Student: The target is TusA, a sulfurtransferase from Alphaproteobacteria, and the sequence may be one domain of it: MKYAVENKEIILDTSGTECPIPVLKARKLSQNLKDGCIVKVIATDPLAEVDFKHYCEQSQYIYLDCKKEKEKFIIRYKFKKKSS
The binder is a nanobody, and this is the starting design: QVQLVESGGGLVQAGGSLRLSCAASRSDYSLDVMGWYRQAPGKQRELVADIYGASDTNYADSVKGRFTIARDNAKNTAYLQMNSLKPEDTAVYYCNAIRHSGRLEFLWGQGTQVTVSS

Structure prediction before any mutation:
Amino acid sequence: MKYAVENKEIILDTSGTECPIPVLKARKLSQNLKDGCIVKVIATDPLAEVDFKHYCEQSQYIYLDCKKEKEKFIIRYKFKKKSS
Amino acid sequence: QVQLVESGGGLVQAGGSLRLSCAASRSDYSLDVMGWYRQAPGKQRELVADIYGASDTNYADSVKGRFTIARDNAKNTAYLQMNSLKPEDTAVYYCNAIRHSGRLEFLWGQGTQVTVSS
């Protein structure tokens, strides 16, 4: 059986916005995502890490990590269309 | 404690209209976002519409032009006007809200059934 893996990261830039706007942008983006894709969120709001952890928990997405780069937060999570 | 209570669901023929309401159990604090998700049997719950503040609206492509979201911030109540209903709109509709009280809180209603017969 051949694996069809979409390793392309989808970039969502939320720089310059504050809660709840980064999560609203992510919810809108989700309407057009393929199952299993990785979303890379660029954020300047220091609450974004906590907000995206909660968002992933509520949406049953897989939170991956958060890194701080040049005064920005780079958050990654895996989108899931179906549970299980 | 804040609870979201949906009303207005039911059975309607294709081409008909329904208006859903979602009321927060308290009106003495703000909800930043109110909106609606729906879940049909065997499908994942999907965003239908949401509204941020008074007028910043977002709709799923499948409902654009047929559904309208609005809210009355004084009453912490959101409305979803559903026109030109199709059998494909059949689902349980869930009210959703986001409250910011130092961190994001996600609130969900219990759901209301909408059934569109052909």
């Amino acid at each position: 059986m051949k694996y069809a893996v979409e390793n392309k990261e989808i970039i969502l830039d939320t720089s310059g916005t504050e809660c709840p706007i980064p999560v609203l942008k992510a919810r809108k983006l989700s309407q057009n995502l393929k199952d299993g894709c990785i979303v890379k969120v660029i954020a300047t709001d220091p609450l974004a890490e906590v907000d995206f952890k909660h968002y992933c928990e509520q949406s049953q997405y897989i939170y991956l990590d958060c890194k701080k780069e040049k005064e920005k937060f780079i958050i990654r999570y895996k989108f899931k269309k179906k549970s299980s | 404690q804040v609870q979201l209570v949906e009303s207005g669901g039911g059975l309607v023929q294709a081409g008909g209209s329904l208006r859903l309401s979602c009321a927060a159990s308290r009106s003495d604090y703000s909800l930043d976002v109110m909106g609606w998700y729906r879940q049909a049997p065997g499908k994942q719950r999907e965003l239908v519409a949401d509204i941020y503040g008074a007028s910043d609206t977002n709709y799923a492509d499948s409902v654009k032009g047929r559904f309208t979201i609005a809210r009355d911030n004084a009453k912490n109540t959101a409305y979803l006007q559903m026109n030109s209903l199709k059998p494909e709109d059949t689902a349980v509709y869930y009210c959703n809200a986001i409250r910011h009280s130092g961190r994001l809180e996600f609130l969900w209603g219990q759901g209301t059934q909408v059934t569109v017969s052909s």
Where do the two meet?

Tutor: TusA is a small sulfur-carrier protein, and the nanobody covers a patch built mostly from two of its helices. One offers I21, V23, L24, R27, K28 and Q31; the other offers L47, V50, D51, H54, Y55 and Q58. The loop residues C19 and P20 sit beside them, with K81, K82 and S84 at the edge. So the patch mixes greasy surface, positive charge and one acid, D51. I number both chains sequentially from their first residue, so the binder's numbers aren't a standard antibody scheme.

Student: What does the starting binder do there?

Tutor: In CDR1, its V33 rests on target P20 and L24. In CDR2, D50 forms a salt bridge with R27, Y52 covers P20, I21 and L24, and N58 lies against K28. In CDR3, N96 hydrogen-bonds R27, H100 touches C19, L104 reaches C19, P20, V23 and D51, and F106 meets V23, H54, Y55 and Q58. Framework residues Y37, Q44, L47 and W108 add contacts around the rim.

Student: How solid is all this?

Tutor: It is computed, not measured: the structures and every effect on binding I describe come from a structure prediction model, with no laboratory test behind them. Whether any of these designs really binds is unknown.

Student: Start with CDR3, then. What does F106N do?

Tutor: F106N is far inferior by the score, so the starting design remains the running best. The phenylalanine lies against target V23, H54, Y55 and Q58; for the asparagine, the model settles on no reliable placement. A likely reason is that a small polar side chain can't replace a large aromatic one on this surface.

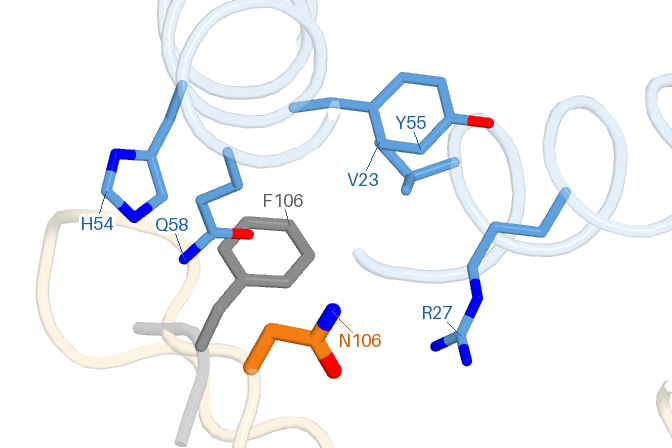
F106N in close-up, with the old side chain gray, the new one orange and target residues V23, R27, H54, Y55 and Q58 blue. In every panel, a dashed line is a polar contact in that particular model; some don't hold up in repeat predictions, and the text doesn't count them.

Student: Next is a triple substitution on the starting design: D32F in CDR1, D50L in CDR2 and F106I in CDR3.

Tutor: D32F, D50L and F106I together are predicted to diminish binding greatly, and the starting design stays in place. Again the model gives no trustworthy pose, so the new contacts can't be read. What is at stake is clearer: D50's salt bridge with target R27, F106's broad contact, and a slight touch of D32 on P20. Leucine has no charge to offer R27, which may be part of the trouble, but the round can't apportion blame.

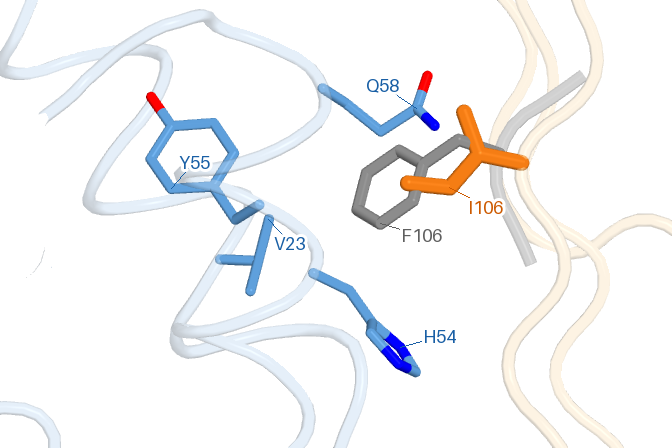
F106I laid onto the earlier design's pose, with target residues V23, H54, Y55 and Q58.

Student: And V33Y, Y52L and I98Y, one in each CDR?

Tutor: V33Y, Y52L and I98Y make a design far inferior by the score, and the starting design is still the running best. The old V33 and Y52 cover target P20, I21 and L24, while I98 only grazes P20, L24 and R27. With no dependable pose for the variant, the contacts don't explain the result. Swapping sizes at neighboring positions may upset the fit.

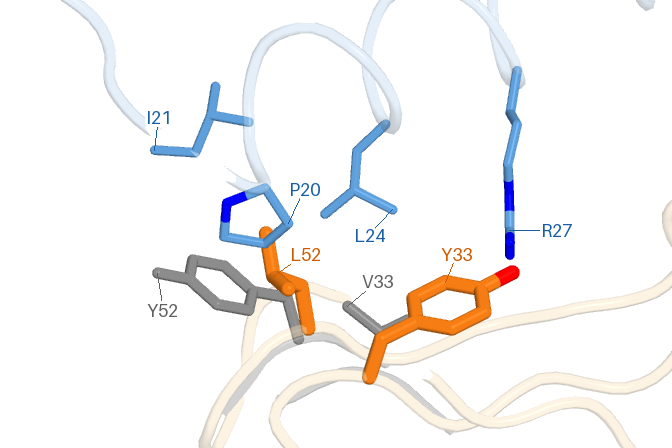
Y52L and V33Y laid onto the earlier design's pose, with target residues P20, I21, L24 and R27.

Student: Now two CDR3 substitutions, N96D and H100R.

Tutor: N96D with H100R is superior by the score, and the pair becomes the running best. At 96, a hydrogen bond to target R27 becomes a salt bridge. At 100, the arginine keeps the histidine's contact with C19 and adds a salt bridge with D51. Putting opposite charges against R27 and D51 plausibly helps, though this round can't say which substitution matters more. Some contacts go: L104 leaves P20, and W108 loses its hydrogen bond to Q58.

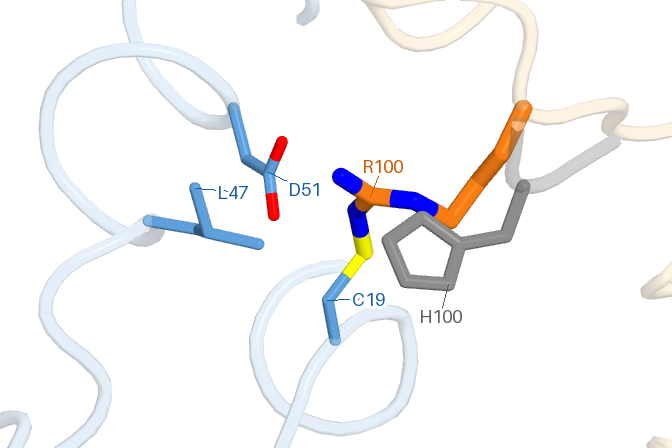
H100R in close-up, with target residues C19, L47 and D51.

Student: On that new design, what about N58W in CDR2?

Tutor: N58W is predicted to boost binding, so it is carried forward. The asparagine both touches and hydrogen-bonds target K28; the tryptophan gives up the hydrogen bond but still lies against that lysine. Meanwhile the binder's D50 now forms a salt bridge with K28 as well as R27. A large aromatic surface probably suits a lysine's long, charged side chain. The gain comes despite V33 losing P20 and Y37 losing R27.

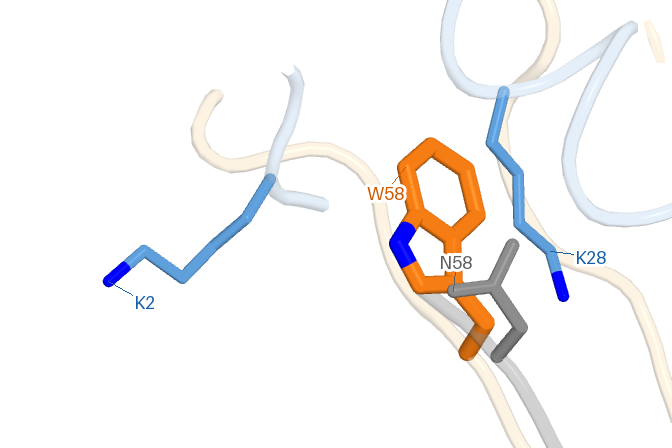
N58W in close-up, with target residues K2 and K28.

Student: Then V33L, D50W and F106I together?

Tutor: V33L, D50W and F106I are far inferior by the score as a set, and the N58W design is kept. L33 still touches target L24, but W50 swaps salt bridges with R27 and K28 for contact with L24. I106 keeps Y55 and Q58, adds a backbone hydrogen bond to Q58, and loses V23 and H54. Giving up the acid beside two positive residues is a plausible cost, as is the smaller side chain at 106; the round doesn't separate them.

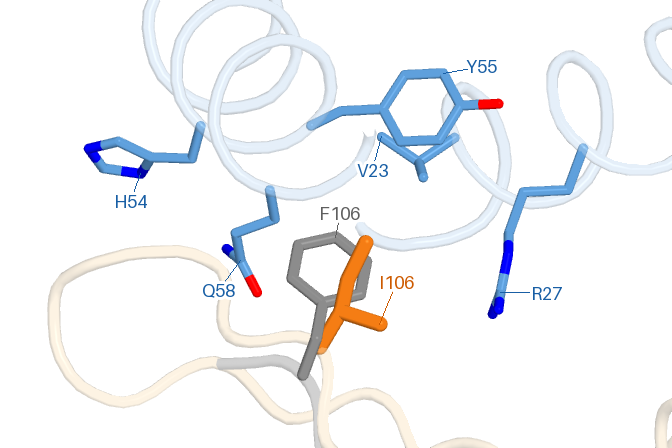
F106I in close-up, with target residues V23, R27, H54, Y55 and Q58.

Student: Another triple: S30H and D32L in CDR1, R103N in CDR3.

Tutor: S30H, D32L and R103N are together superior by the score, and this design takes over as the running best. L32 now sits firmly on target P20, where D32 had only a faint touch. N103 keeps R103's contact with H54 and adds a hydrogen bond. Residue 30 has no steady contact before or after, so its part is unclear. Leucine against proline is a sensible greasy match, but credit can't be divided among the three.

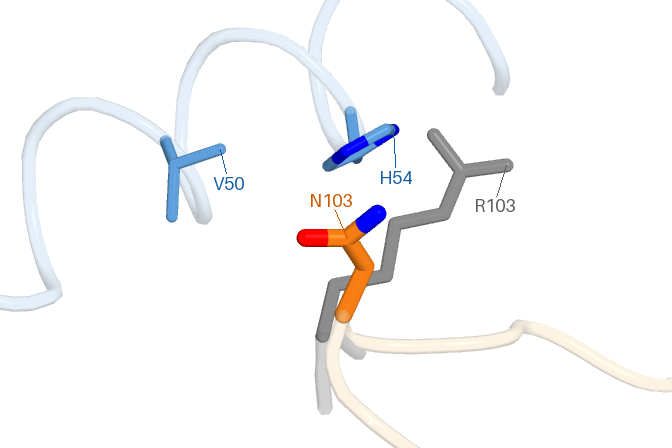
R103N in close-up, with target residues V50 and H54.

Student: What if the new arginine in CDR3 is replaced, R100M?

Tutor: R100M is inferior by the score, so R100 stays. Methionine holds on to target C19 but has no charge for D51, and the salt bridge disappears. Since this is a single substitution, that loss is the natural suspect. L104 picks up C19 in the new model, while V33 lets go of P20.

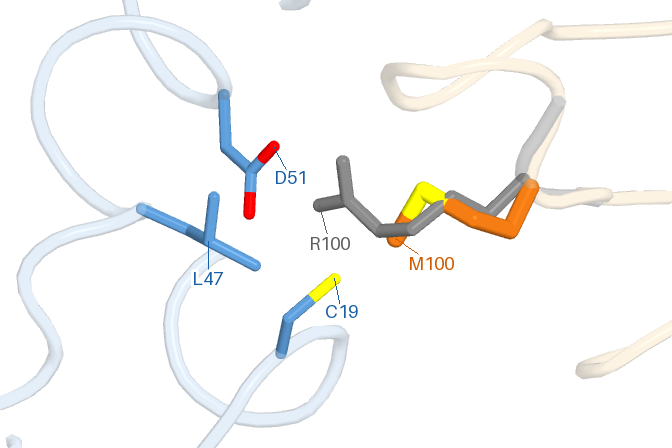
R100M in close-up, with target residues C19, L47 and D51.

Student: Does a small polar residue do any better there, as in R100T?

Tutor: R100T is also predicted to diminish binding, and the running best is unchanged. Threonine keeps neither the contact with target C19 nor the salt bridge with D51; it is shorter and uncharged, which probably explains both. L104 again gains C19, without rescuing the prediction.

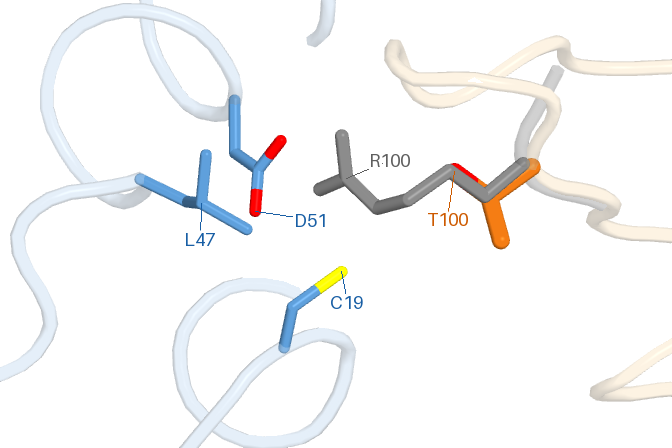
R100T in close-up, with target residues C19, L47 and D51.

Student: Turn to the acid at 96, then: D96I.

Tutor: D96I is far inferior by the score, and D96 is retained. The salt bridge with target R27 shrinks to a faint touch, as expected when a greasy side chain faces a charged one. Y37 gains a hydrogen bond to R27, but L47 loses its contact there and F106 loses H54.

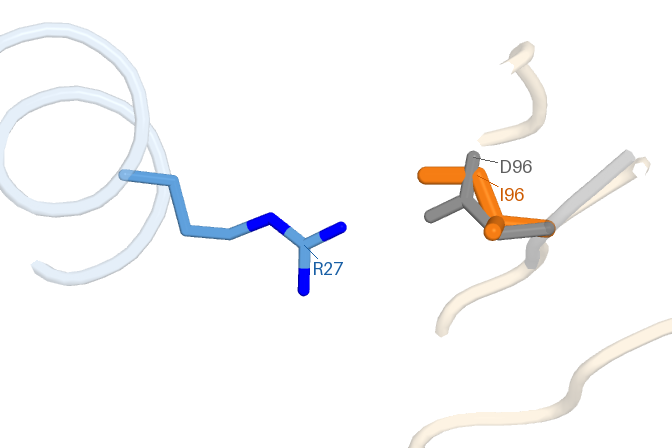
D96I in close-up, with target residue R27.

Student: And Y52R in CDR2?

Tutor: Y52R is predicted to diminish binding, so the tyrosine remains. The arginine still reaches target P20 and I21 but no longer L24. A charged side chain is probably a poorer partner than an aromatic ring for this largely greasy corner.

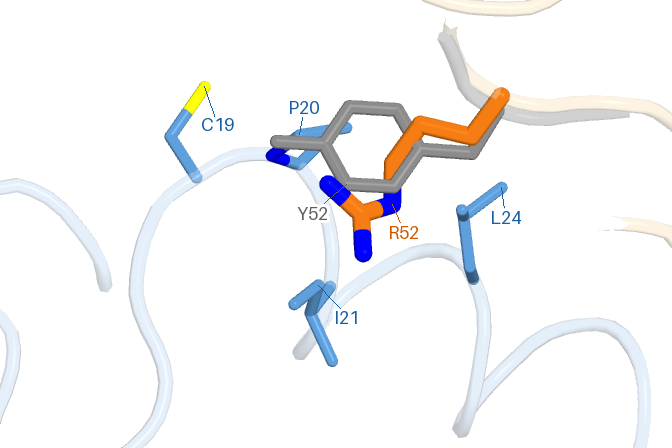
Y52R in close-up, with target residues C19, P20, I21 and L24.

Student: Next, V33S with D96N.

Tutor: V33S and D96N give a design inferior by the score, and the running best stands. S33 keeps target L24 but drops P20, and N96 has a hydrogen bond to R27 in place of the salt bridge. F106 also loses H54. Less greasy surface at 33 and no charge at 96 could each contribute; the pair doesn't tell them apart.

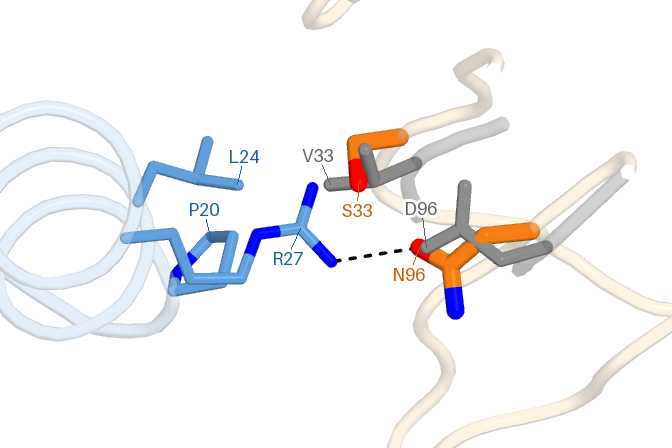
V33S and D96N in close-up, with target residues P20, L24 and R27.

Student: What about Y52F and W58E, both in CDR2?

Tutor: Y52F with W58E is predicted to diminish binding greatly, and neither is carried forward. F52 keeps target P20 and I21 but not L24. E58 does form a salt bridge with K28, yet D50 loses its salt bridges with both R27 and K28. One new charge pair may simply not repay two lost ones. Y37 and Q44 gain contacts with R27 and K81, while L47 leaves R27.

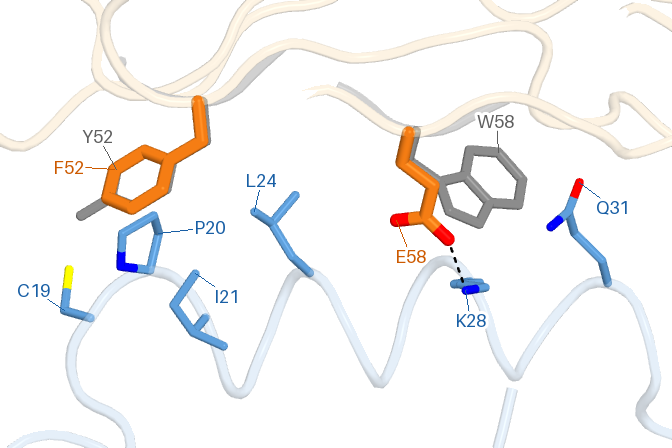
Y52F and W58E in close-up, with target residues C19, P20, I21, L24, K28 and Q31.

Student: Then V33A, W58A and N103R, touching all three loops.

Tutor: V33A, W58A and N103R are far inferior by the score, leaving the running best as it was. A33 loses target P20, A58 hardly meets K28, and R103 trades its hydrogen bond to H54 for a salt bridge with E57. D50's two salt bridges vanish too. The alanines are small and leave less surface to share, a likely part of the loss, though the new charge pair at 103 can't be judged alone.

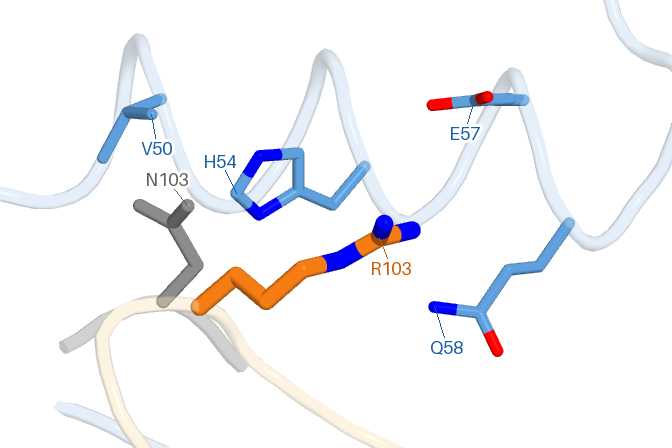
N103R in close-up, with target residues V50, H54, E57 and Q58.

Student: Back to 96 with a small polar residue, D96S?

Tutor: D96S is far inferior by the score, so the aspartate is kept. Serine is polar but uncharged, and only a faint touch on target R27 is left of the salt bridge. Y37 gains a hydrogen bond to R27 and L47 loses its contact with it.

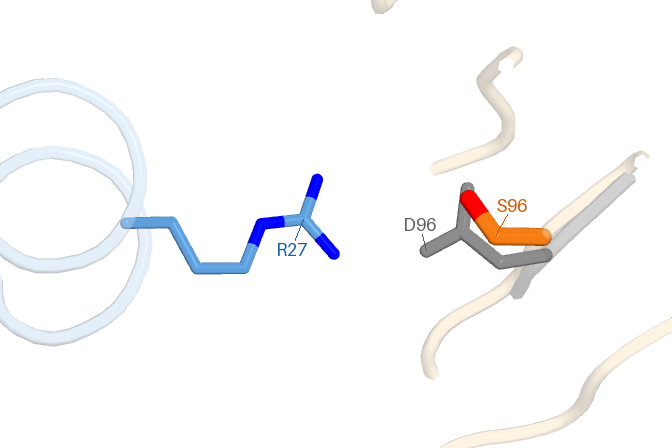
D96S in close-up, with target residue R27.

Student: And L32F together with Y52P?

Tutor: L32F and Y52P are predicted to diminish binding greatly, and the running best holds. F32 has no steady contact, whereas L32 lies on target P20. P52 keeps only L24 of the three residues Y52 covers, perhaps because proline is so much smaller than tyrosine. Elsewhere, N103 loses its hydrogen bond to H54 and F106 loses V23, so the damage isn't confined to one spot.

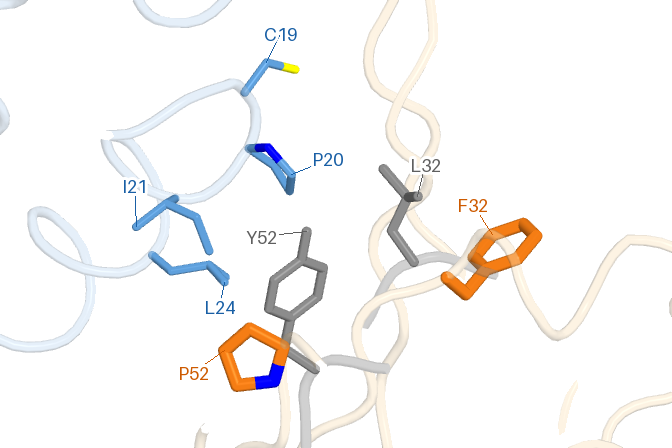
Y52P and L32F in close-up, with target residues C19, P20, I21 and L24.

Student: Now W58D, R100F and N103R at once.

Tutor: W58D, R100F and N103R are inferior by the score, and none is adopted. D58 makes a salt bridge with target K28, but D50 loses its own to that lysine. F100 touches C19 and the target's L47 without the charge to pair with D51, and R103 has no steady contact. Y37 and Y59 gain contacts with R27 and K28. The missing charge at 100 may matter, but the three aren't separated.

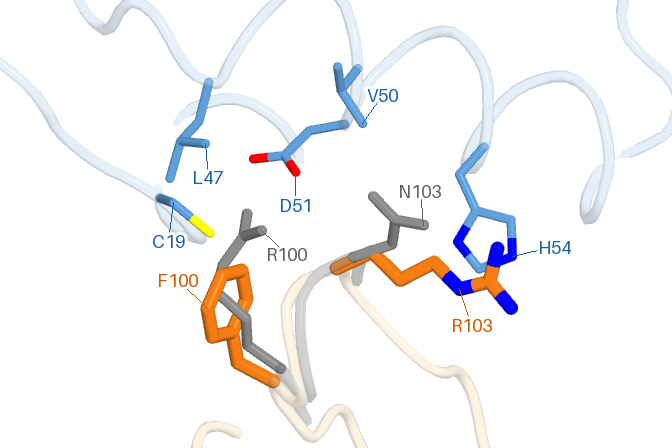
R100F and N103R in close-up, with target residues C19, L47, V50, D51 and H54.

Student: And W58K alone?

Tutor: W58K is predicted to diminish binding greatly, so W58 stays. The lysine finds no steady partner, plausibly because it carries the same charge as target K28. D50 loses its salt bridge with K28, and L47 loses both its contact with R27 and its backbone hydrogen bond to Q31. New contacts from Y37 to R27, and from F106's backbone to Q58, don't make up for it.

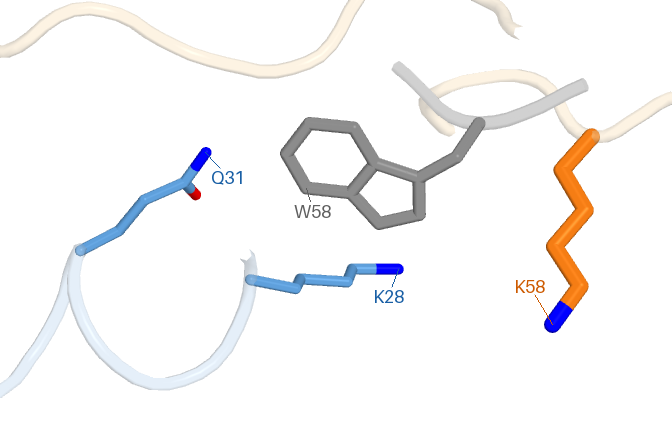
W58K in close-up, with target residues K28 and Q31.

Student: Which design ends up best overall?

Tutor: The one that took the lead with S30H, D32L and R103N, which also carries N58W, N96D and H100R. It is far superior to the starting design by the score, though its modelled interface is only moderately confident. Its sequence is: QVQLVESGGGLVQAGGSLRLSCAASRSDYHLLVMGWYRQAPGKQRELVADIYGASDTWYADSVKGRFTIARDNAKNTAYLQMNSLKPEDTAVYYCDAIRRSGNLEFLWGQGTQVTVSS

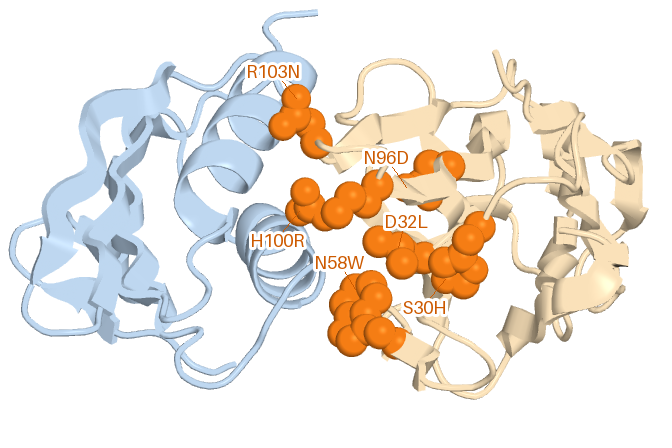
The whole final complex, with the target pale blue, the binder pale orange and the side chains that differ from the start shown as orange spheres.

Student: So what does this target want from a binder?

Tutor: The predictions favor matched charge first. Position 96 wants an acid facing target R27: isoleucine and serine, each tried alone, are far inferior, and asparagine does worse alongside V33S. Position 100 wants arginine, which reaches both C19 and D51; methionine and threonine each lose ground alone. D50 appears to want its acid near R27 and K28, though its replacements were only tried in company.

Student: And the greasy and aromatic positions?

Tutor: F106 should stay large and aromatic over V23, H54, Y55 and Q58. Asparagine fails there alone, while isoleucine appears only in losing combinations. Y52 suits P20, I21 and L24 better than arginine does; leucine, phenylalanine and proline remain unisolated. At 58, tryptophan against K28 is favored over asparagine and lysine in single substitutions, and the acids and alanine fare badly only in mixed rounds. V33 and L32 look like good greasy partners for P20, and N103 for H54, but those preferences also rest on combined substitutions.

Student: What should a designer avoid?

Tutor: By these predictions, avoid a positive charge facing K28, an uncharged residue facing R27 or D51, and a small polar one in F106's place. Be wary, too, of counting a new salt bridge as a gain before checking whether D50 keeps its own.